A histidine flanked by arginines on one helix marks this site on the Streptomyces anti-sigma factor antagonist, and the binder placed against it is a nanobody. Every structure and outcome here is computed, by predicting the complex and scoring its interface, and none is measured.

Target: MEEGQYYPRLDGPRRAAGGTTVLELRGDLDILAVSVLSDRLDEFTGAQGADLVIDLRAVTFIDCAGLSLLSRARHRTRQRGGRLRLTGVVAGGSVARLLRMTGLRGDFETVPEEAGSEDALAADGADRDGLPAGADDIAVA

Starting nanobody: QVQLQESGGGLVQAGGSLRLSCAASGSISSVLEDTWYRQAPGKQREWVATMFLLGLTDYASSVEGRFTLSRDNAKNTVYLQMNSLKPEDTAVYYCNLRIGDTDYWGQGTQVTVSS

A model of the two together, with the target as the first chain:
Amino acid sequence: MEEGQYYPRLDGPRRAAGGTTVLELRGDLDILAVSVLSDRLDEFTGAQGADLVIDLRAVTFIDCAGLSLLSRARHRTRQRGGRLRLTGVVAGGSVARLLRMTGLRGDFETVPEEAGSEDALAADGADRDGLPAGADDIAVA
Amino acid sequence: QVQLQESGGGLVQAGGSLRLSCAASGSISSVLEDTWYRQAPGKQREWVATMFLLGLTDYASSVEGRFTLSRDNAKNTVYLQMNSLKPEDTAVYYCNLRIGDTDYWGQGTQVTVSS
């Protein structure tokens, strides 16, 4: 039996212009996805200075476990001098709603998918650098 | 409304261990991230370790293998077990708790590691 469209998968890597690596997540991003995808994602997010785009167009469902997977990927990438962007976050879709409900929408930079992902990513010349290590703000009360 | 209290700091000799606690009070139903930072005098603040939902963790390379995060959900407390301590671990350690898009900070606990 072929894997169903809901089974969590990571497809890629795919290289886009400018050295960006695109990773496609597919299926339900839930507790199973944490179990089966974390090690594979860690291979990419653990690299120094990685430039990653996670493509969510094929994600069929997401809950807080799946959000934790994305938050960890973003955090690991930032701590190692890289950046992580999301594409395929459709307004009104399940990912967009969960990010809004949890207050994490501002944590994630998104890119449009209107053109092929290589074209959209190549236009990125970037006003939005990854934050410098010293830019994280610790408020000491 | 959430308040954080770090505890467990102190003076210890190199090679020793300490366990830091970050205890949260108030209505805490959806902790997204619990992060430890540290800052030595005259230095920039340094990330140490983060715990995410479902017990996922990540550690700075300088502490990986020596420091371990754990959580007691009944007490709303995250622990940082620090083993094999070195003088360069000397710092004030701060706990940050992320709930939604709001960060809560404790006042810090001093860890001093002597040779």

Numbering runs sequentially along each chain, not by an antibody scheme. The histidine is the target's H75, and at the start the binder's W47, T50 and F52 surround it. Each variant is made from, and compared with, the best design so far, called the parent.

The first variant is D58P/G100E. D58, in CDR2, forms salt bridges with the target's R76 and R80, while G100, in CDR3, just grazes target T102, G103 and L104. It ranks far lower, and the model finds no convincing way to dock it. Proline removes a complementary charge and constrains the backbone, which could account for this, but the new glutamate may share the blame.

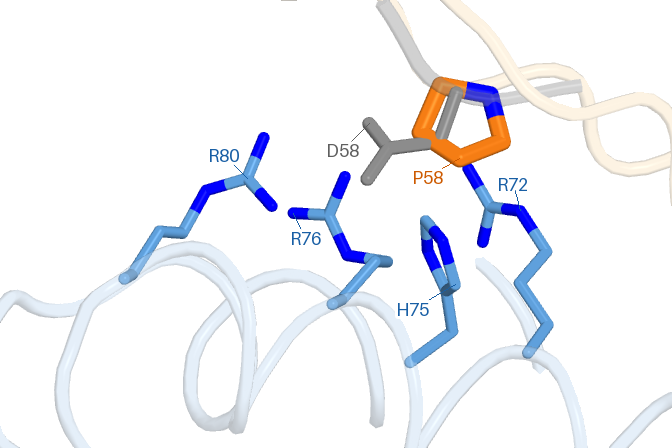
D58P laid onto the parent's pose, with the old side chain in gray, the new one in orange, and target R72, H75, R76 and R80 in blue. The close-ups each come from a single predicted structure, whose polar contacts are dashed; the text counts only contacts that most of the models share.

F52Y/Y59L alters two CDR2 residues. F52 lies against target S71, R72 and H75, and Y59 only brushes target R80. By the model, this variant is much less likely to bind. No reliable complex emerges. There may be no room for a hydroxyl at position 52, although that effect cannot be separated from the loss of Y59.

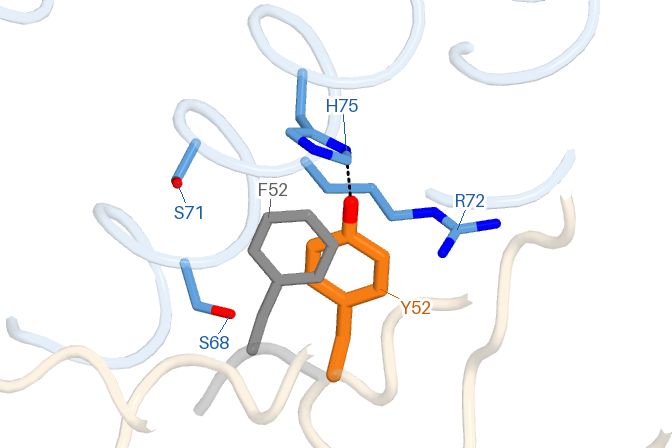
F52Y beside target S68, S71, R72 and H75.

F52S/L56I replaces the same ring along with L56, a CDR2 residue resting on target V34 and R72. Predicted affinity decreases sharply, and the binder's placement becomes uncertain. Serine would leave most of the ring's space empty, and isoleucine branches closer to the backbone than leucine, so either could spoil the fit.

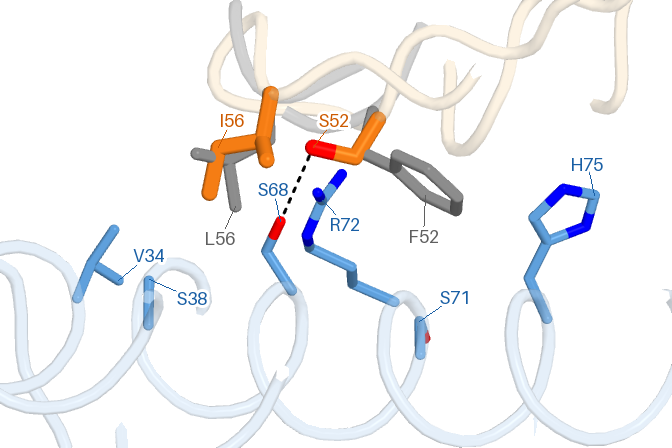
F52S/L56I with target V34, S38, S68, S71, R72 and H75.

F52K/D58Y changes both the ring next to target H75 and the aspartate paired with target R76 and R80. The combination is computed to be strongly unfavorable, again without a trustworthy pose. Adding a positive charge and removing a negative one plausibly suits this arginine-rich helix poorly. The starting design is still the parent.

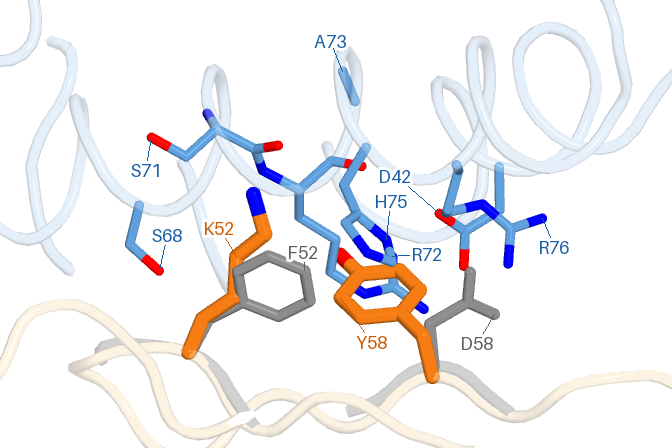
F52K/D58Y laid onto the parent's pose, near target S71, R72, H75 and R76.

L54F is a single change in CDR2, where the leucine touches target A65. It ranks far higher and becomes the parent. F54 keeps the contact with A65 and also reaches target I31 and C64. The likely explanation is that the larger, flat ring covers a nonpolar patch that leucine only partly buries.

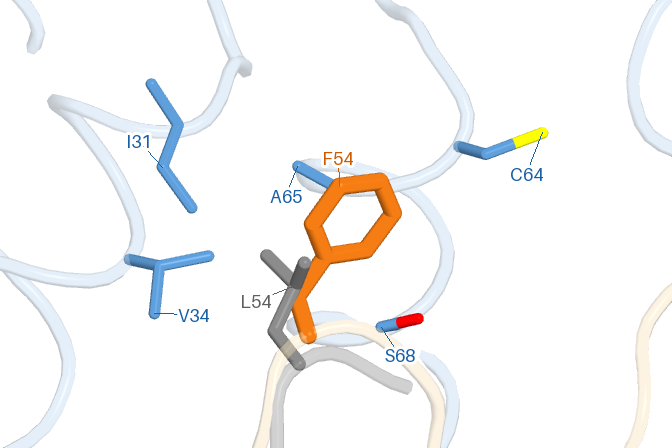
L54F among target I31, V34, C64, A65 and S68.

With F54 in place, F52L swaps the ring lying on target S71, R72 and H75 for an aliphatic side chain. The result ranks far worse. L52 still meets R72 and H75 but loses S71, and the binder shifts, taking its V31 off target T102 and L104. Hydrophobicity alone seems insufficient here, perhaps because a flat ring fits against arginine and histidine in a way that a branched chain cannot.

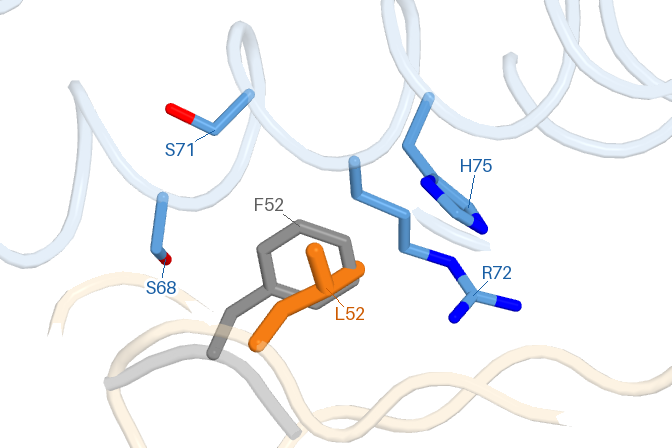
F52L next to target S68, S71, R72 and H75.

I99L changes a CDR3 residue with no consistent target contact. Predicted affinity is essentially unchanged, so the parent stays. Leucine makes no lasting contact either. The pose moves, with the binder's L32 taking over from V31 on target L104, apparently an even trade.

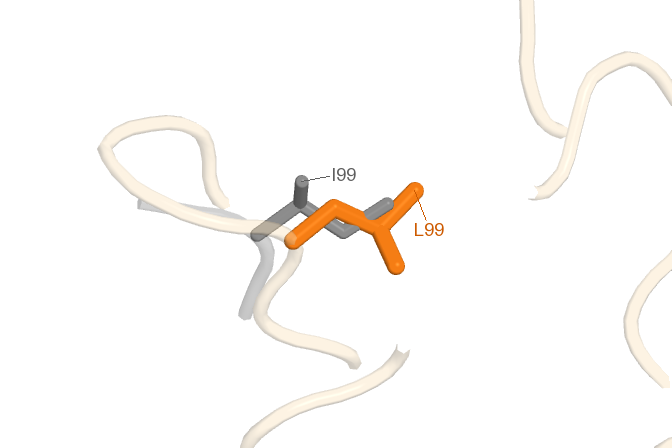
I99L, with no target residue near enough to be drawn.

In E33Y/L56Y, the old CDR1 glutamate sits near the like-charged target D107, and the old leucine touches target V34, S68 and R72. The pair is computed to be favorable, and both changes carry forward. Y33 settles against target H75, while Y56 contacts target V34, S38 and R72 and hydrogen-bonds to the V34 backbone. As the pose adjusts, the binder's F54 gains target V34, F52 leaves target S71, and L32 replaces V31 on target L104. Relief of charge repulsion and the new hydrogen bond are both plausible contributors, but this variant cannot tell them apart.

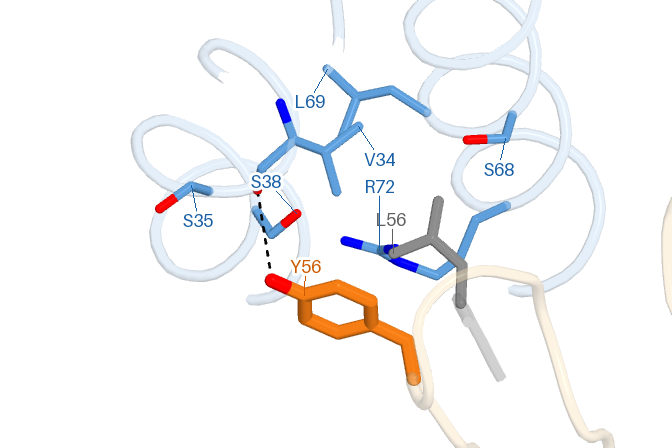
L56Y with target V34, S35, S38, S68 and R72.

S30G/L32W/L53E/R98K spans all three CDRs. In the parent, S30 has no regular partner, L32 touches target L104, L53 touches target S68, and R98 forms a salt bridge with target D107. Predicted affinity increases, making this the new parent. E53 stays on S68 and K98 keeps the salt bridge, while neither G30 nor W32 holds a stable contact. The gains appear at the binder's unchanged V31, which now nestles against target C64, S68 and L104. CDR1 may have rearranged to present that valine better, though no single change can take the credit.

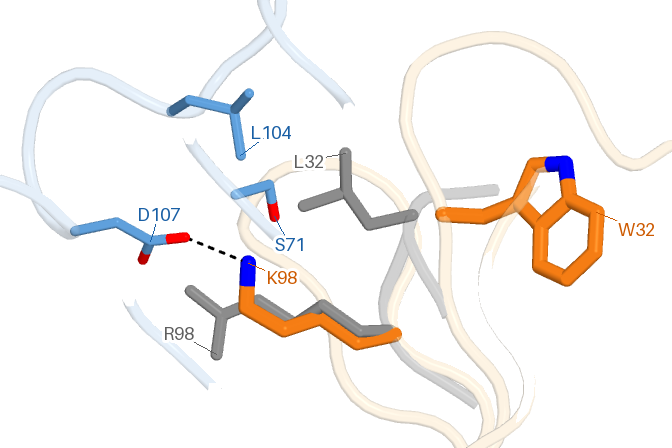
L32W/R98K with target S71, L104 and D107.

D101N neutralizes a CDR3 aspartate that rests on G103 in a target loop. It ranks about level with the parent and is not kept. Asparagine makes the same contact, suggesting that the charge matters little here.

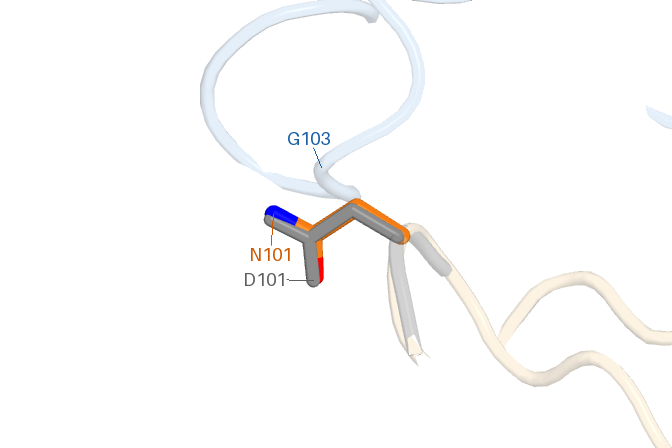
D101N beside target G103.

Y56L restores the original leucine in place of the tyrosine that touches target V34, S38 and R72 and bonds to the V34 backbone. The model rates it less likely to bind. Leucine contacts target V34, S68 and R72 but cannot supply that hydrogen bond. The pose also shifts, and despite some gains elsewhere, the binder's Y33 comes off target H75 and its F54 off target V34. This reversal isolates Y56 as useful in the current parent, probably both for its own contacts and for positioning its neighbors.

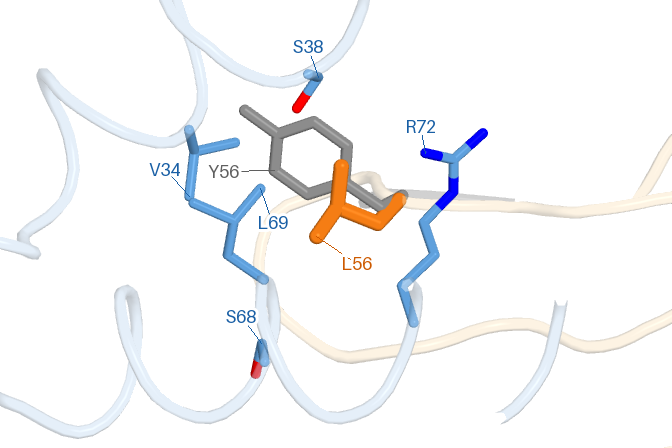
Y56L, with the parent laid onto the new pose, near target V34, S38, S68 and R72.

F52W/E53N/D58Q/K98Q changes the ring on target R72 and H75, the glutamate on target S68, and the residues that form salt bridges with target R76, R80 and D107. It ranks much lower, with no dependable docking to inspect. Losing the charge pairs is a reasonable suspect, since glutamine can hydrogen-bond but cannot replace an ionic partner. The bulkier ring may add to the cost.

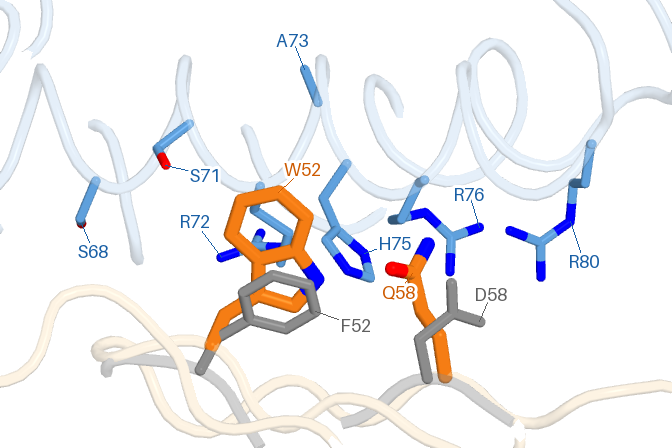
F52W/D58Q laid onto the parent's pose, with target R72, H75, R76 and R80.

F52W/G100S makes the same ring change at target R72 and H75, this time alongside the glycine that skims target T102, G103 and L104. Predicted affinity decreases. W52 retains both of the ring's partners, and S100 only lightly touches T102 and L104, so the contacts do not explain the drop. Because tryptophan can dock here, the larger loss in the previous variant probably involves its other changes.

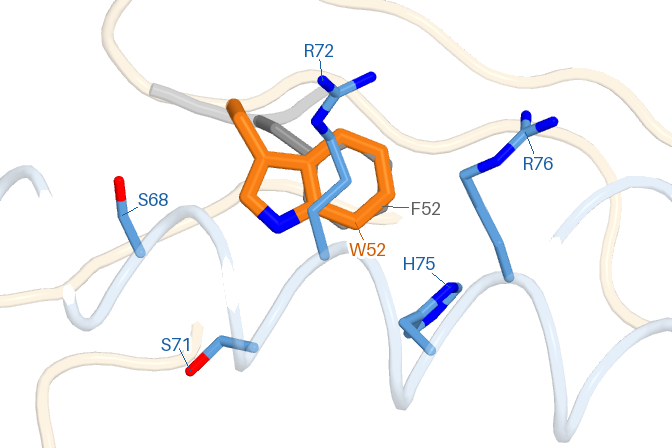
F52W against target S68, S71, R72, H75 and R76.

G100Y puts a large ring on that same glycine, at the fringe of target residues 102 to 104. The ranking hardly moves, and the parent is retained. Y100 does make a firmer contact with target T102, but an added contact at the rim evidently need not help. This tolerance hints that tryptophan is the costlier half of F52W/G100S.

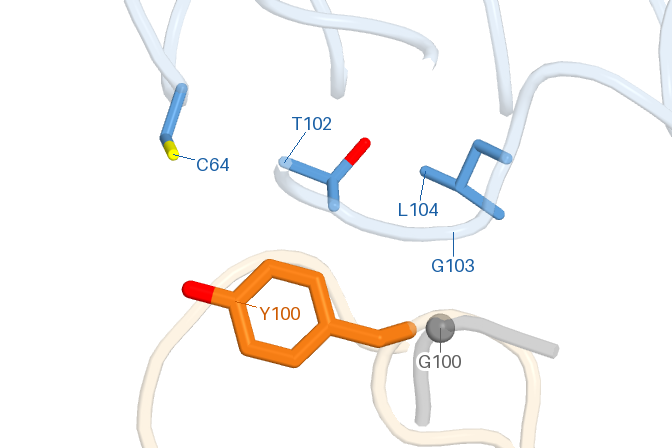
G100Y near target C64, T102, G103 and L104.

F54T places a small polar residue where the ring covers target I31, V34 and A65. This change is computed to be unfavorable. Threonine reaches only V34, and although the binder's E53 gains a hydrogen bond to target S68, Y56 loses its bond to the target backbone. Together with L54F, this suggests that the patch rewards broad nonpolar coverage.

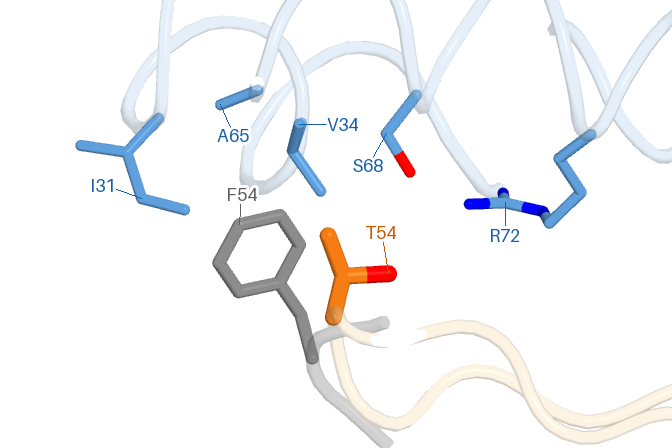
F54T with target I31, V34, A65, S68 and R72.

F52E introduces an acid in place of the ring lying on target R72 and H75. It ranks far worse, and the model cannot place the binder with any certainty. A nearby arginine does not guarantee a useful salt bridge. The position more likely needs a flat, nonpolar face of phenylalanine's size, which fits every replacement tried there.

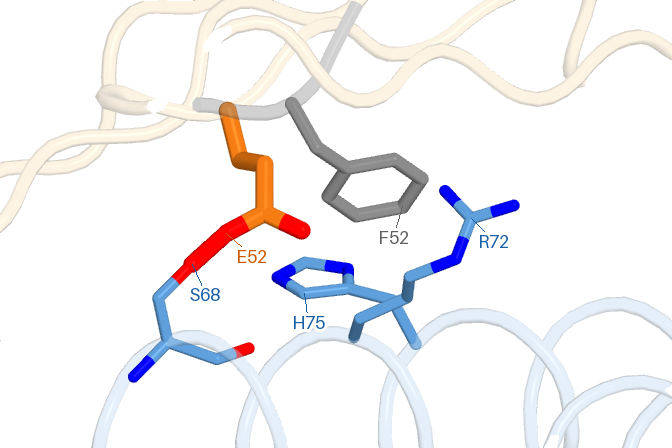
F52E beside target S68, R72 and H75.

The best design overall is therefore S30G/L32W/E33Y/L53E/L54F/L56Y/R98K. It ranks far higher than the starting nanobody, and its interface is predicted with confidence.

Final nanobody: QVQLQESGGGLVQAGGSLRLSCAASGSISGVWYDTWYRQAPGKQREWVATMFEFGYTDYASSVEGRFTLSRDNAKNTVYLQMNSLKPEDTAVYYCNLKIGDTDYWGQGTQVTVSS

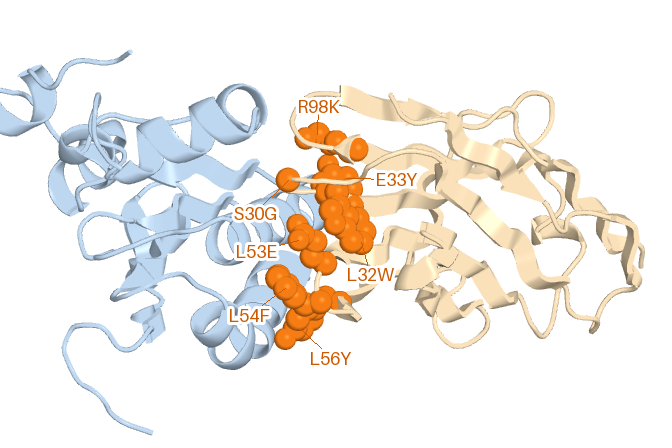
The whole final complex, with the target in pale blue, the binder in pale orange, and side chains that differ from the start as orange spheres.

Against this target, the predictions favor an interface built around aromatic residues in CDR2. Phenylalanine at 52 lies on target R72 and H75, with the binder's Y33, W47 and hydrogen-bonding T50 also gathered around the histidine. Position 54 prefers a large nonpolar ring over target I31, V34 and A65. At 56, tyrosine is favored over leucine, probably because it both packs and bonds to the target's V34 backbone.

Around that core, the best design has an acid at 58 for target R76 and R80, a base at 98 for target D107, and valine at 31 against target C64, L67, S68 and L104. These are sensible to preserve, though none is tested alone. Positions 99 to 101 accept the single changes tried without predicted gain. The predictions argue against replacing F52, even with another hydrophobic residue, against shrinking the rings at 54 and 56, and, less certainly, against giving up the salt bridges.